Designing a nanobody against Gp206

The target is the protein Gp206, represented here by a sequence that may be one domain of it. The site in question combines strands, a helical stretch and neighbouring loops.

Target sequence: MNKVTVLLERSPYRYVSVGILDNGYPDYRIQKFDEWTKRYKDMYLCDNAMQIDTAMEDFEYTKWLDPDPEVGAYRKWN

Starting nanobody: DVQLQASGGGSVQAGGSLRLSCVASQNDPDLQLYGWYRQVPGSQRERVALIDDSGTEYAGSVEGRFTISRDNAKNSIYLQMNNLKPEDSAVYYCRAYGDGDYWGQGTQVTVSS

The two are predicted to dock like this:
């Protein structure tokens, strides 16, 4: 069972490490909160530390990676 | 709560070396990704180096000259800076991610020609 470590949270997104891949590298992911299931779901699987750090530094880059940026938090709640 | 303390900055002539240290206030096994960043007043902060369990990453401008390293026994990361140039002058900040996002207070590096 993989431990989820939350590196940064910027609603509706969170940036996580979910363990170690078979090649020994950390498994970095960007997740998005899904209002229907009340769970975070994987949105983007990062290749390396540089990629996830770039997304954490640049919220517009994170939104650009999101295939459905208007689904979820914008329309339902504030 | 983890606190980071950066040190090791100073003034050197071009071509010189400095070693920056960043000490975490406690051993936190959730800390996984560490970095050094730098900022010149009036400019955006620039990523310099990253380290995690898979290895290291560097900005192109410092690759081959700077080395980031980690000593888990001392809860510390380091930045060895060799062949320093005036362009490297900045305030250097360490950062750690792991169950939170933590920054050090910065240490000034000044390189004169």

All structures and binding effects described here are computed predictions, not measurements. Residues are numbered sequentially along each chain, without an antibody scheme. Each step modifies the running best, initially the starting nanobody, which the model cannot place reliably on the target.

Predicted affinity after the first step, D30N/L33F, stands below that of the running best. These CDR1 changes remove a negative charge and introduce an aromatic ring, but neither version docks convincingly, so contacts cannot explain the loss.

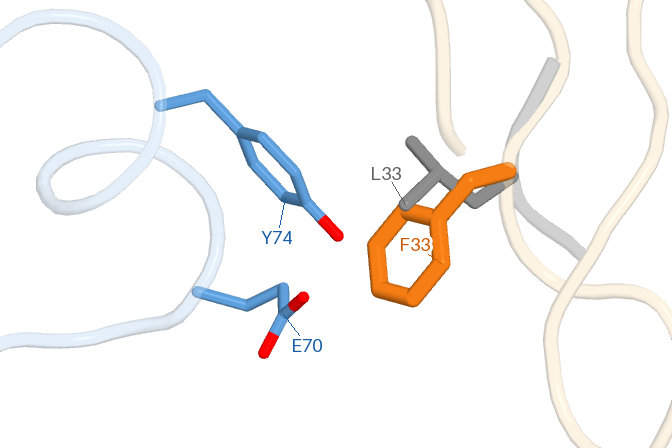
L33F near target Glu70 and Tyr74, with the old binder laid onto the new pose, the old side chain gray, the new one orange and target residues blue. These views use one predicted model apiece and draw its polar contacts as dashes; the text counts only contacts that most of the models share.

From what the model says, R95Q/G98P likely diminishes binding. CDR3 gives up a positive charge and trades flexible glycine for proline, which restricts the backbone and has no amide hydrogen to donate. The placement remains uncertain.

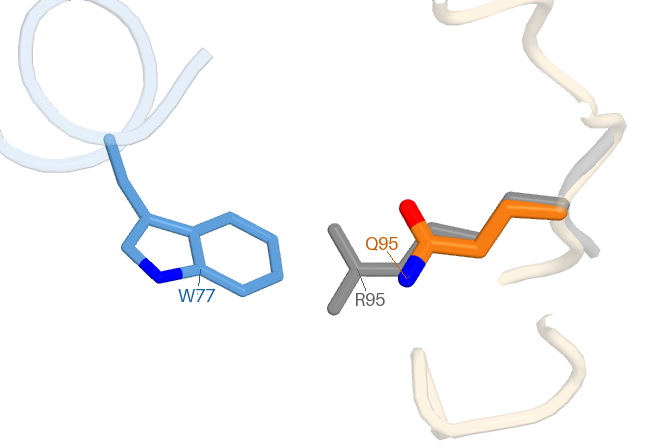
R95Q near target Trp77, with the old binder laid onto the new pose.

Following L33Y/S54Y, modelled affinity decreases relative to the running best. Tyrosines are common in antibody interfaces, offering both a ring and a hydroxyl, yet adding them here in CDR1 and CDR2 yields no defined binding mode.

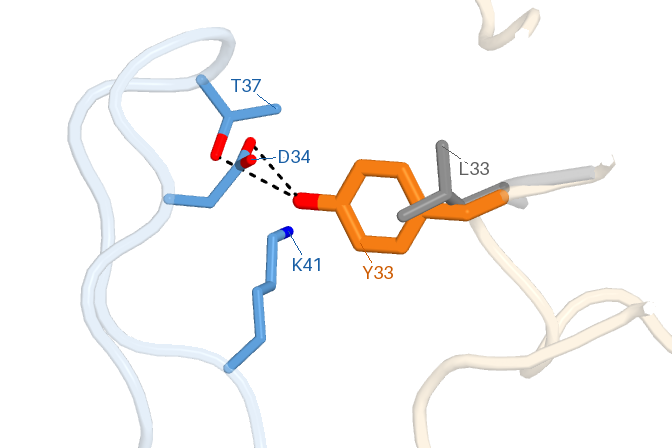
L33Y near target Asp34, Thr37 and Lys41, with the old binder superposed on the new pose.

Computed affinity after L50V/D101R lies below that of the running best. A CDR2 hydrophobic side chain shortens and a CDR3 charge reverses, with no trustworthy complex to show which matters.

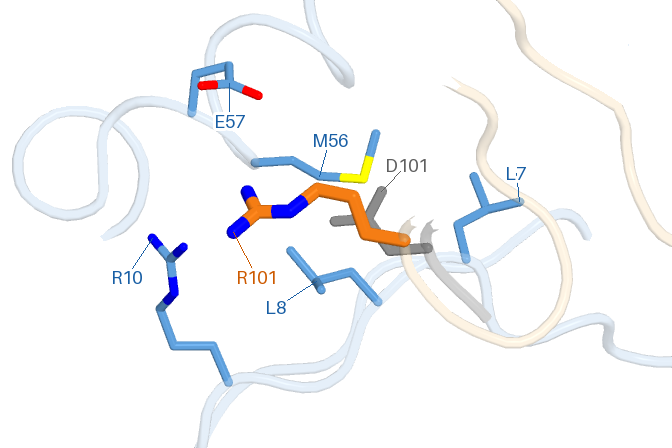
D101R with target Leu7, Leu8, Arg10, Met56 and Glu57.

The model suggests that G98A/G100Y weakens binding. Replacing both glycines adds bulk to CDR3 and should limit its flexibility, but the nanobody's position is still unresolved.

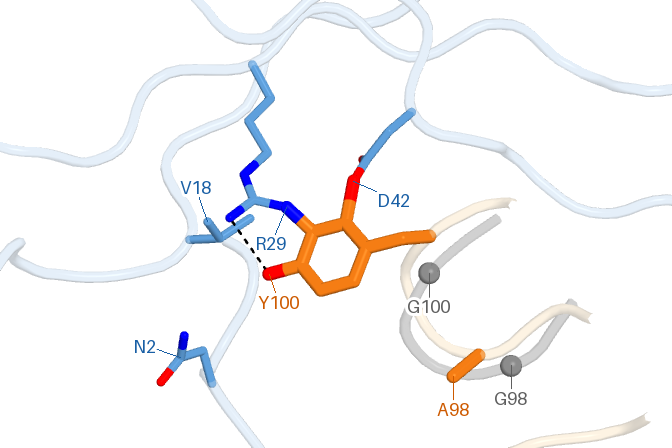
G98A/G100Y near target Asn2, Val18, Arg29 and Asp42, with the old binder laid onto the new pose.

With R95S/D99H, expected affinity falls. CDR3 loses a basic and an acidic side chain without finding a clear seat on the target. The starting sequence remains the running best.

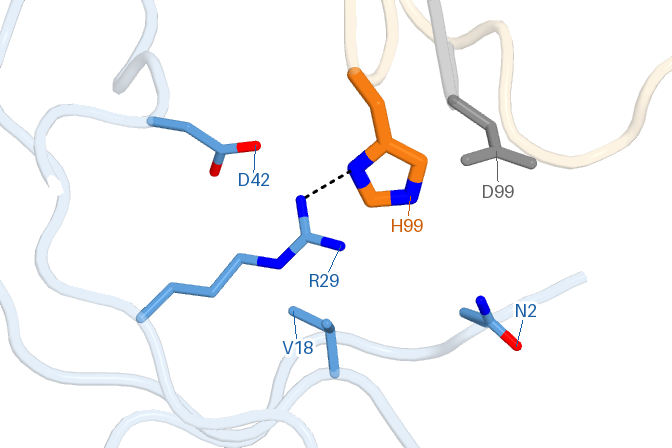
D99H near target Asn2, Val18, Arg29 and Asp42, with the old binder superposed on the new pose.

Predicted affinity after D52Y/D99R stands above that of the running best, and there is now an interface to read. In CDR2, Tyr52 rests against target Pro26 and Ala49, a nonpolar surface that plausibly suits a ring better than a carboxylate. In CDR3, Arg99 lies against target Val6 and forms main-chain hydrogen bonds with Val6 and Leu7, much as neighbouring strands pair. Removing two aspartates may also ease the approach to an acidic site. The credit cannot be divided here, and both changes are carried forward.

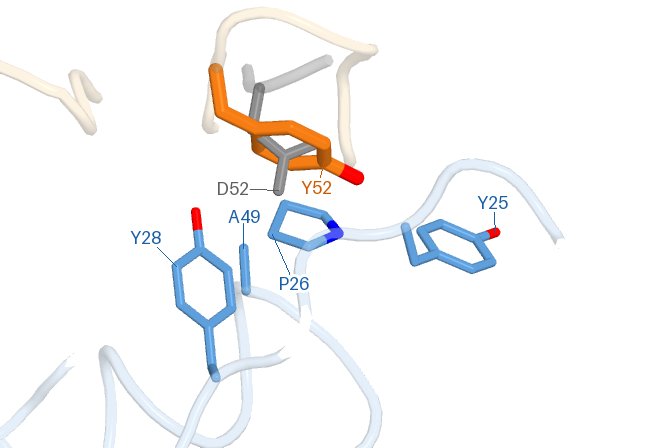
D52Y with target Tyr25, Pro26, Tyr28 and Ala49.

According to the model, E57Q/R99M likely diminishes binding severely, and the defined pose is lost. Binder Glu57 had sat against target Asn48, Ala49 and Met50, hydrogen bonding to the backbone of the last two. This is the start of a helix, where exposed amides generally favor a carboxylate over neutral glutamine. Methionine could in principle keep the backbone pairing of Arg99, but lacks its charge. Either change could be responsible, and neither is kept.

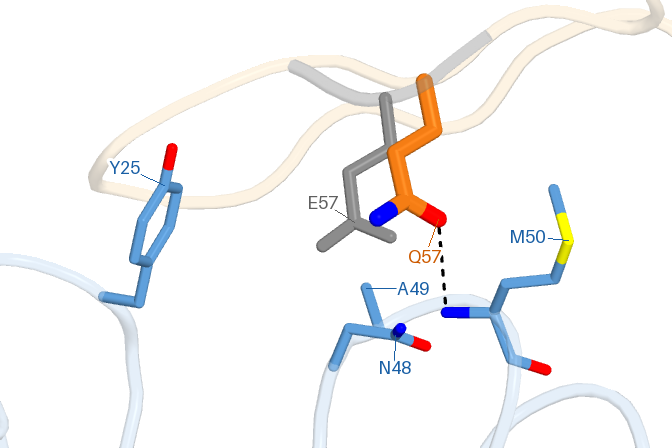
E57Q with target Tyr25, Asn48, Ala49 and Met50.

Following G55S, computed affinity increases. The CDR2 glycine had no persistent contact, whereas serine reaches target Pro26. Binder Tyr52 leaves target Ala49 to touch and hydrogen bond with Ser17, and framework Arg47 gains a salt bridge to target Glu57. A small side chain seems to help seat CDR2 against the target loop, and Ser55 joins the running best.

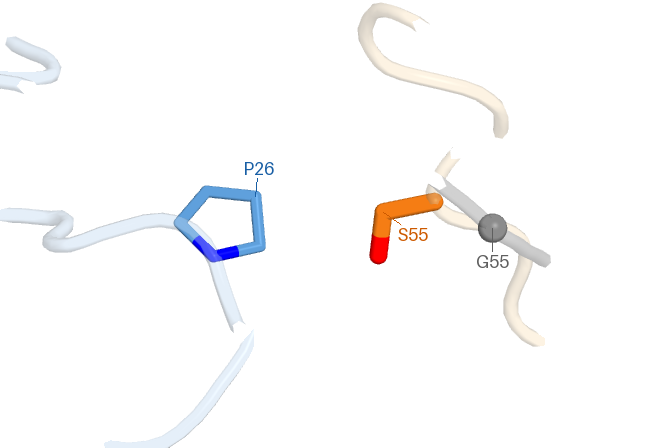
G55S beside target Pro26.

Modelled affinity after D101A is about level with that of the running best. Either side chain only grazes target Leu8. Elsewhere, salt bridges from binder Arg47 to target Glu57 and from binder Arg95 to target Asp53 disappear, as does the contact of binder Tyr97 with Leu8, apparently at little net cost. The change is not adopted.

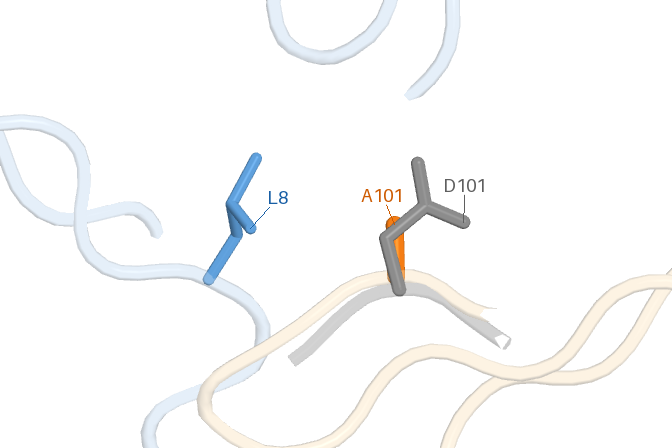
D101A beside target Leu8.

From what the model says, G98D likely weakens binding greatly. Binder Gly98 had made a main-chain hydrogen bond with target Leu7, and with aspartate the nanobody can no longer be placed reliably. In this sequence background, the added charge or reduced flexibility may disturb CDR3 pairing. The running best keeps its glycine.

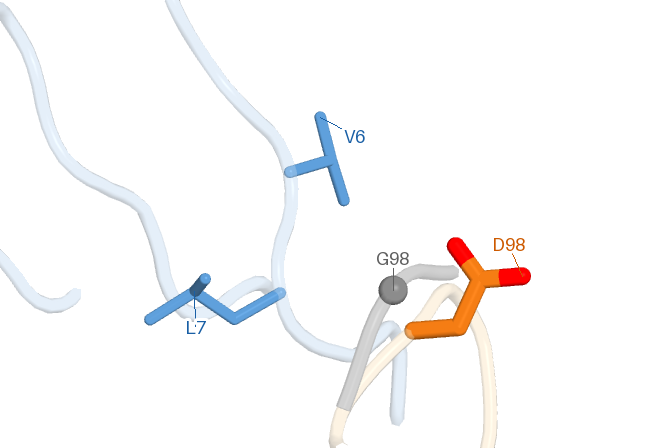
G98D near target Val6 and Leu7, with the variant laid onto the earlier design's pose.

With R95K/D101A, predicted affinity rises. Lys95 bridges to target Asp53 and Glu57 as arginine did, though without packing against Glu57, and Ala101 still only brushes target Leu8. Binder Tyr97 exchanges its Leu8 contact for a hydrogen bond to target Glu57, while binder Arg47 loses its bridge to that residue. Since D101A alone was neutral, the gain points to lysine, whose compact charged tip may fit the acidic pair better. Both changes are kept.

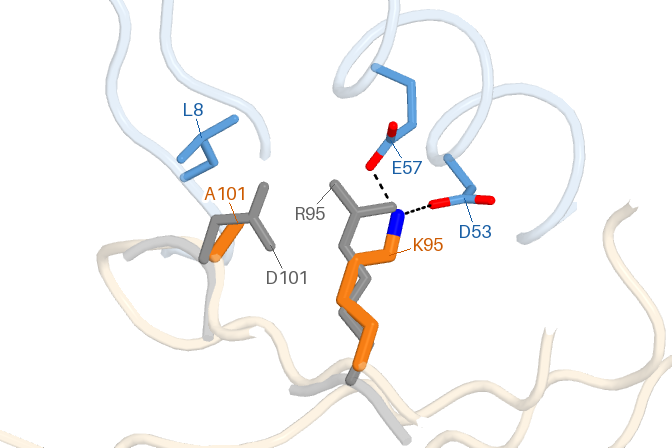
R95K/D101A with target Leu8, Asp53 and Glu57.

Expected affinity after Y52D/K95R stands far below that of the running best. Asp52 still touches target Pro26 and hydrogen bonds to Tyr28, but the tyrosine's bond to Ser17 and its packing against Ser17 and Tyr28 are gone. Arg95 bridges only to target Glu57. CDR2 also shifts, with Ser54 taking over target Pro26, Ser55 moving to target Tyr25, and binder Glu57 losing part of its hold on the helix start. Arg95 was workable in earlier designs, so losing the ring probably accounts for much of the drop. Both reversions are discarded.

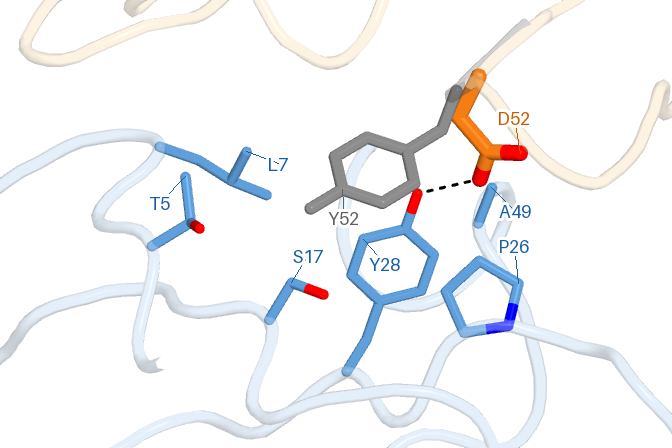
Y52D with target Ser17, Pro26, Tyr28 and Ala49 among the residues drawn.

The model indicates that Q32M/Y34M/G98D likely enhances binding. In CDR1, Gln32 had touched target Thr5, whereas Met32 has no lasting contact, and neither tyrosine nor methionine at 34 has one. Asp98 keeps the main-chain bond to target Leu7 that glycine made. These contacts do not explain the gain. The aspartate that was so costly alone is now accommodated, perhaps because the methionines alter how the loops sit, or because Lys95 and Ala101 are now present. All three changes go forward.

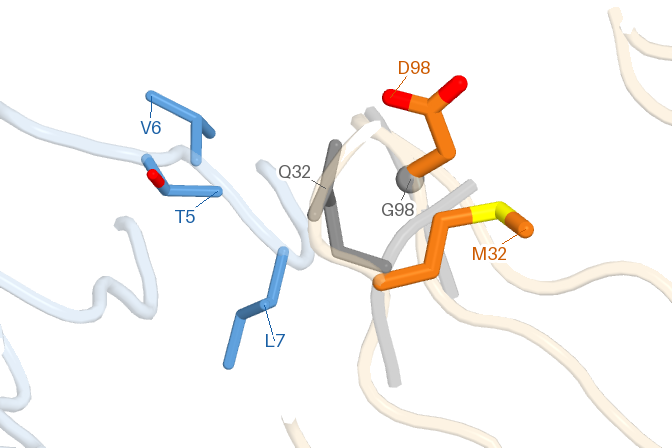
G98D and Q32M with target Thr5, Val6 and Leu7.

Following L31I, computed affinity is essentially maintained. Both isomers merely skim target Thr5, so moving the branch point of this peripheral CDR1 side chain presumably matters little. Leu31 stays.

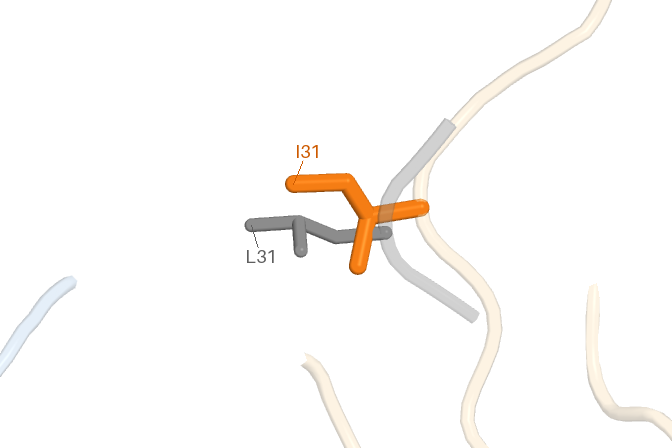
L31I, with no target residue near enough to be drawn.

Predicted affinity after D53N/E57L/R99E lies far below that of the running best. Binder Asn53 comes closer to target Ile20 than the aspartate did. Leu57 still touches target Asn48 and Met50, but its side chain cannot accept hydrogen bonds from the helix backbone. Glu99 preserves the strand pairing while losing the salt bridge that Arg99 makes with target Glu9 in the running best, putting like charges near each other. Binder Arg47 and Leu50 also lose interactions with target Met50. The polar losses at 57 and 99 are the likeliest causes, though inseparable here, and the set is dropped.

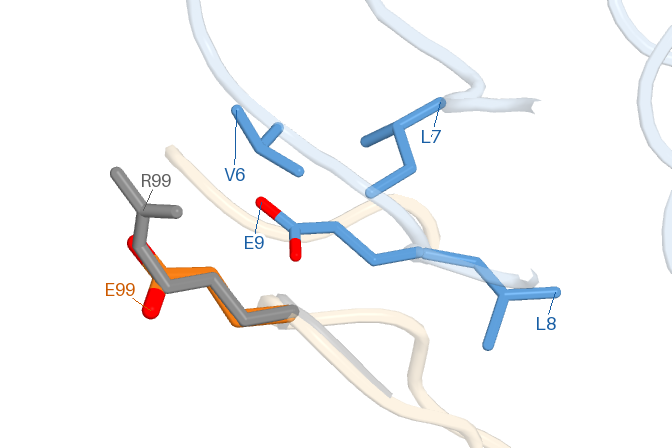
R99E with target Val6, Leu7, Leu8 and Glu9.

By the model's account, L33F/Y52L likely diminishes binding. Where Leu33 touched only target Leu7, Phe33 also reaches Tyr28, Ala49, Ile52 and Asp53. Binder Leu52 retains target Pro26 and Tyr28 but loses Ser17, having no hydroxyl to offer, and binder Arg47 loses its bond to the target Met50 backbone. The wider packing may fail to repay those hydrogen bonds, or the new ring may crowd the interface. Neither change is kept.

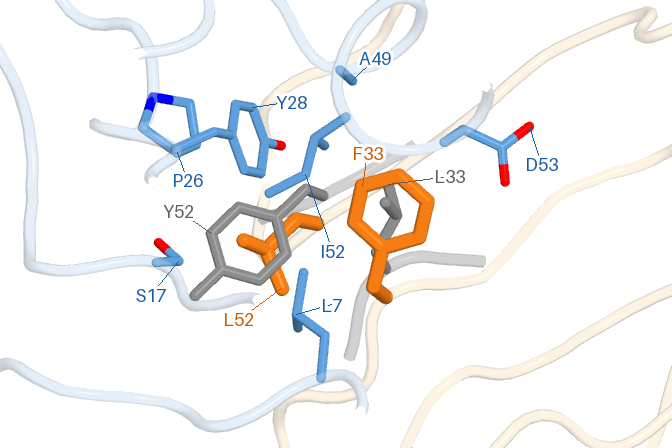
L33F/Y52L with target Leu7, Ser17, Pro26, Tyr28, Ala49, Ile52 and Asp53.

With E57D/K95S/D98N, modelled affinity decreases sharply, and no dependable pose remains. Aspartate at binder position 57 keeps the charge but may be too short to reach the backbone of target Ala49 and Met50. Serine cannot replace the lysine's salt bridges to target Asp53 and Glu57. Asparagine could in principle retain the main-chain bond to target Leu7, but no single change is isolated. The running best is unchanged.

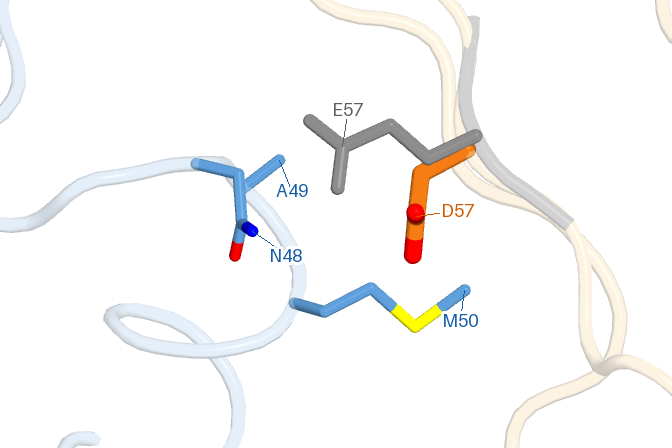
E57D near target Asn48, Ala49 and Met50, with the variant laid onto the earlier design's pose.

Expected affinity after S55E/Y58F stands roughly level with that of the running best. Glu55 trades the serine's contact with target Pro26 for Tyr25, Asn48 and Ala49, hydrogen bonding to Tyr28 and the Ala49 backbone. Either ring at 58 scarcely reaches target Met50. Meanwhile, binder Arg47 and Leu50 lose some of their contacts with the target helix, which may offset the new bonds. The pair is not adopted.

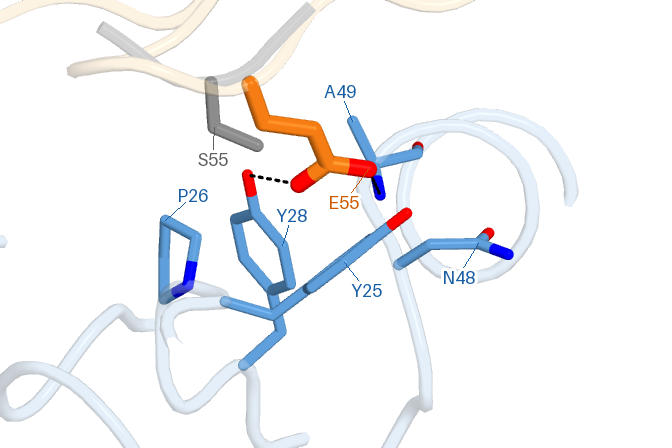
S55E with target Tyr25, Pro26, Tyr28, Asn48 and Ala49.

The best design overall carries Q32M/Y34M/D52Y/G55S/R95K/G98D/D99R/D101A. It is predicted to bind far better than the start, through a confidently modelled interface.

Final nanobody: DVQLQASGGGSVQAGGSLRLSCVASQNDPDLMLMGWYRQVPGSQRERVALIYDSSTEYAGSVEGRFTISRDNAKNSIYLQMNNLKPEDSAVYYCKAYDRGAYWGQGTQVTVSS

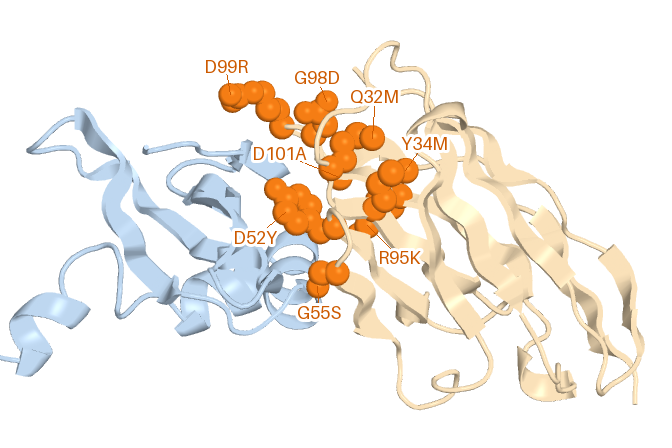
The final complex, with the target pale blue, the binder pale orange and side chains that differ from the start as orange spheres.

The predictions favor a binder that engages the target's strand, helix and adjoining loop together. Along the strand, CDR3 residues 98 to 100 pair through their backbone with target Val6 and Leu7, binder Leu33 packs against Leu7, and Arg99 supplies a positive charge for target Glu9. The acidic helix calls for cations and hydrogen bond donors. Binder Lys95 spans target Asp53 and Glu57, while Tyr97 and framework Tyr37 and Arg47 converge on Asp53, with binder Leu50 covering target Ala49 and Met50. In CDR2, the model prefers glutamate at 57 for the helix start, tyrosine at 52 for target Ser17, Pro26 and Tyr28, and serine over glycine at 55.

The predictions argue against combinations that remove the tyrosine at 52, alter the glutamate at 57 or strip the positive charge from 95 or 99. Peripheral binder positions 31, 58 and 101 appear tolerant of the changes tried, whereas aspartate at 98 depends on the surrounding sequence. Extra contacts bring no predicted benefit in the variants where they come at the expense of existing hydrogen bonds.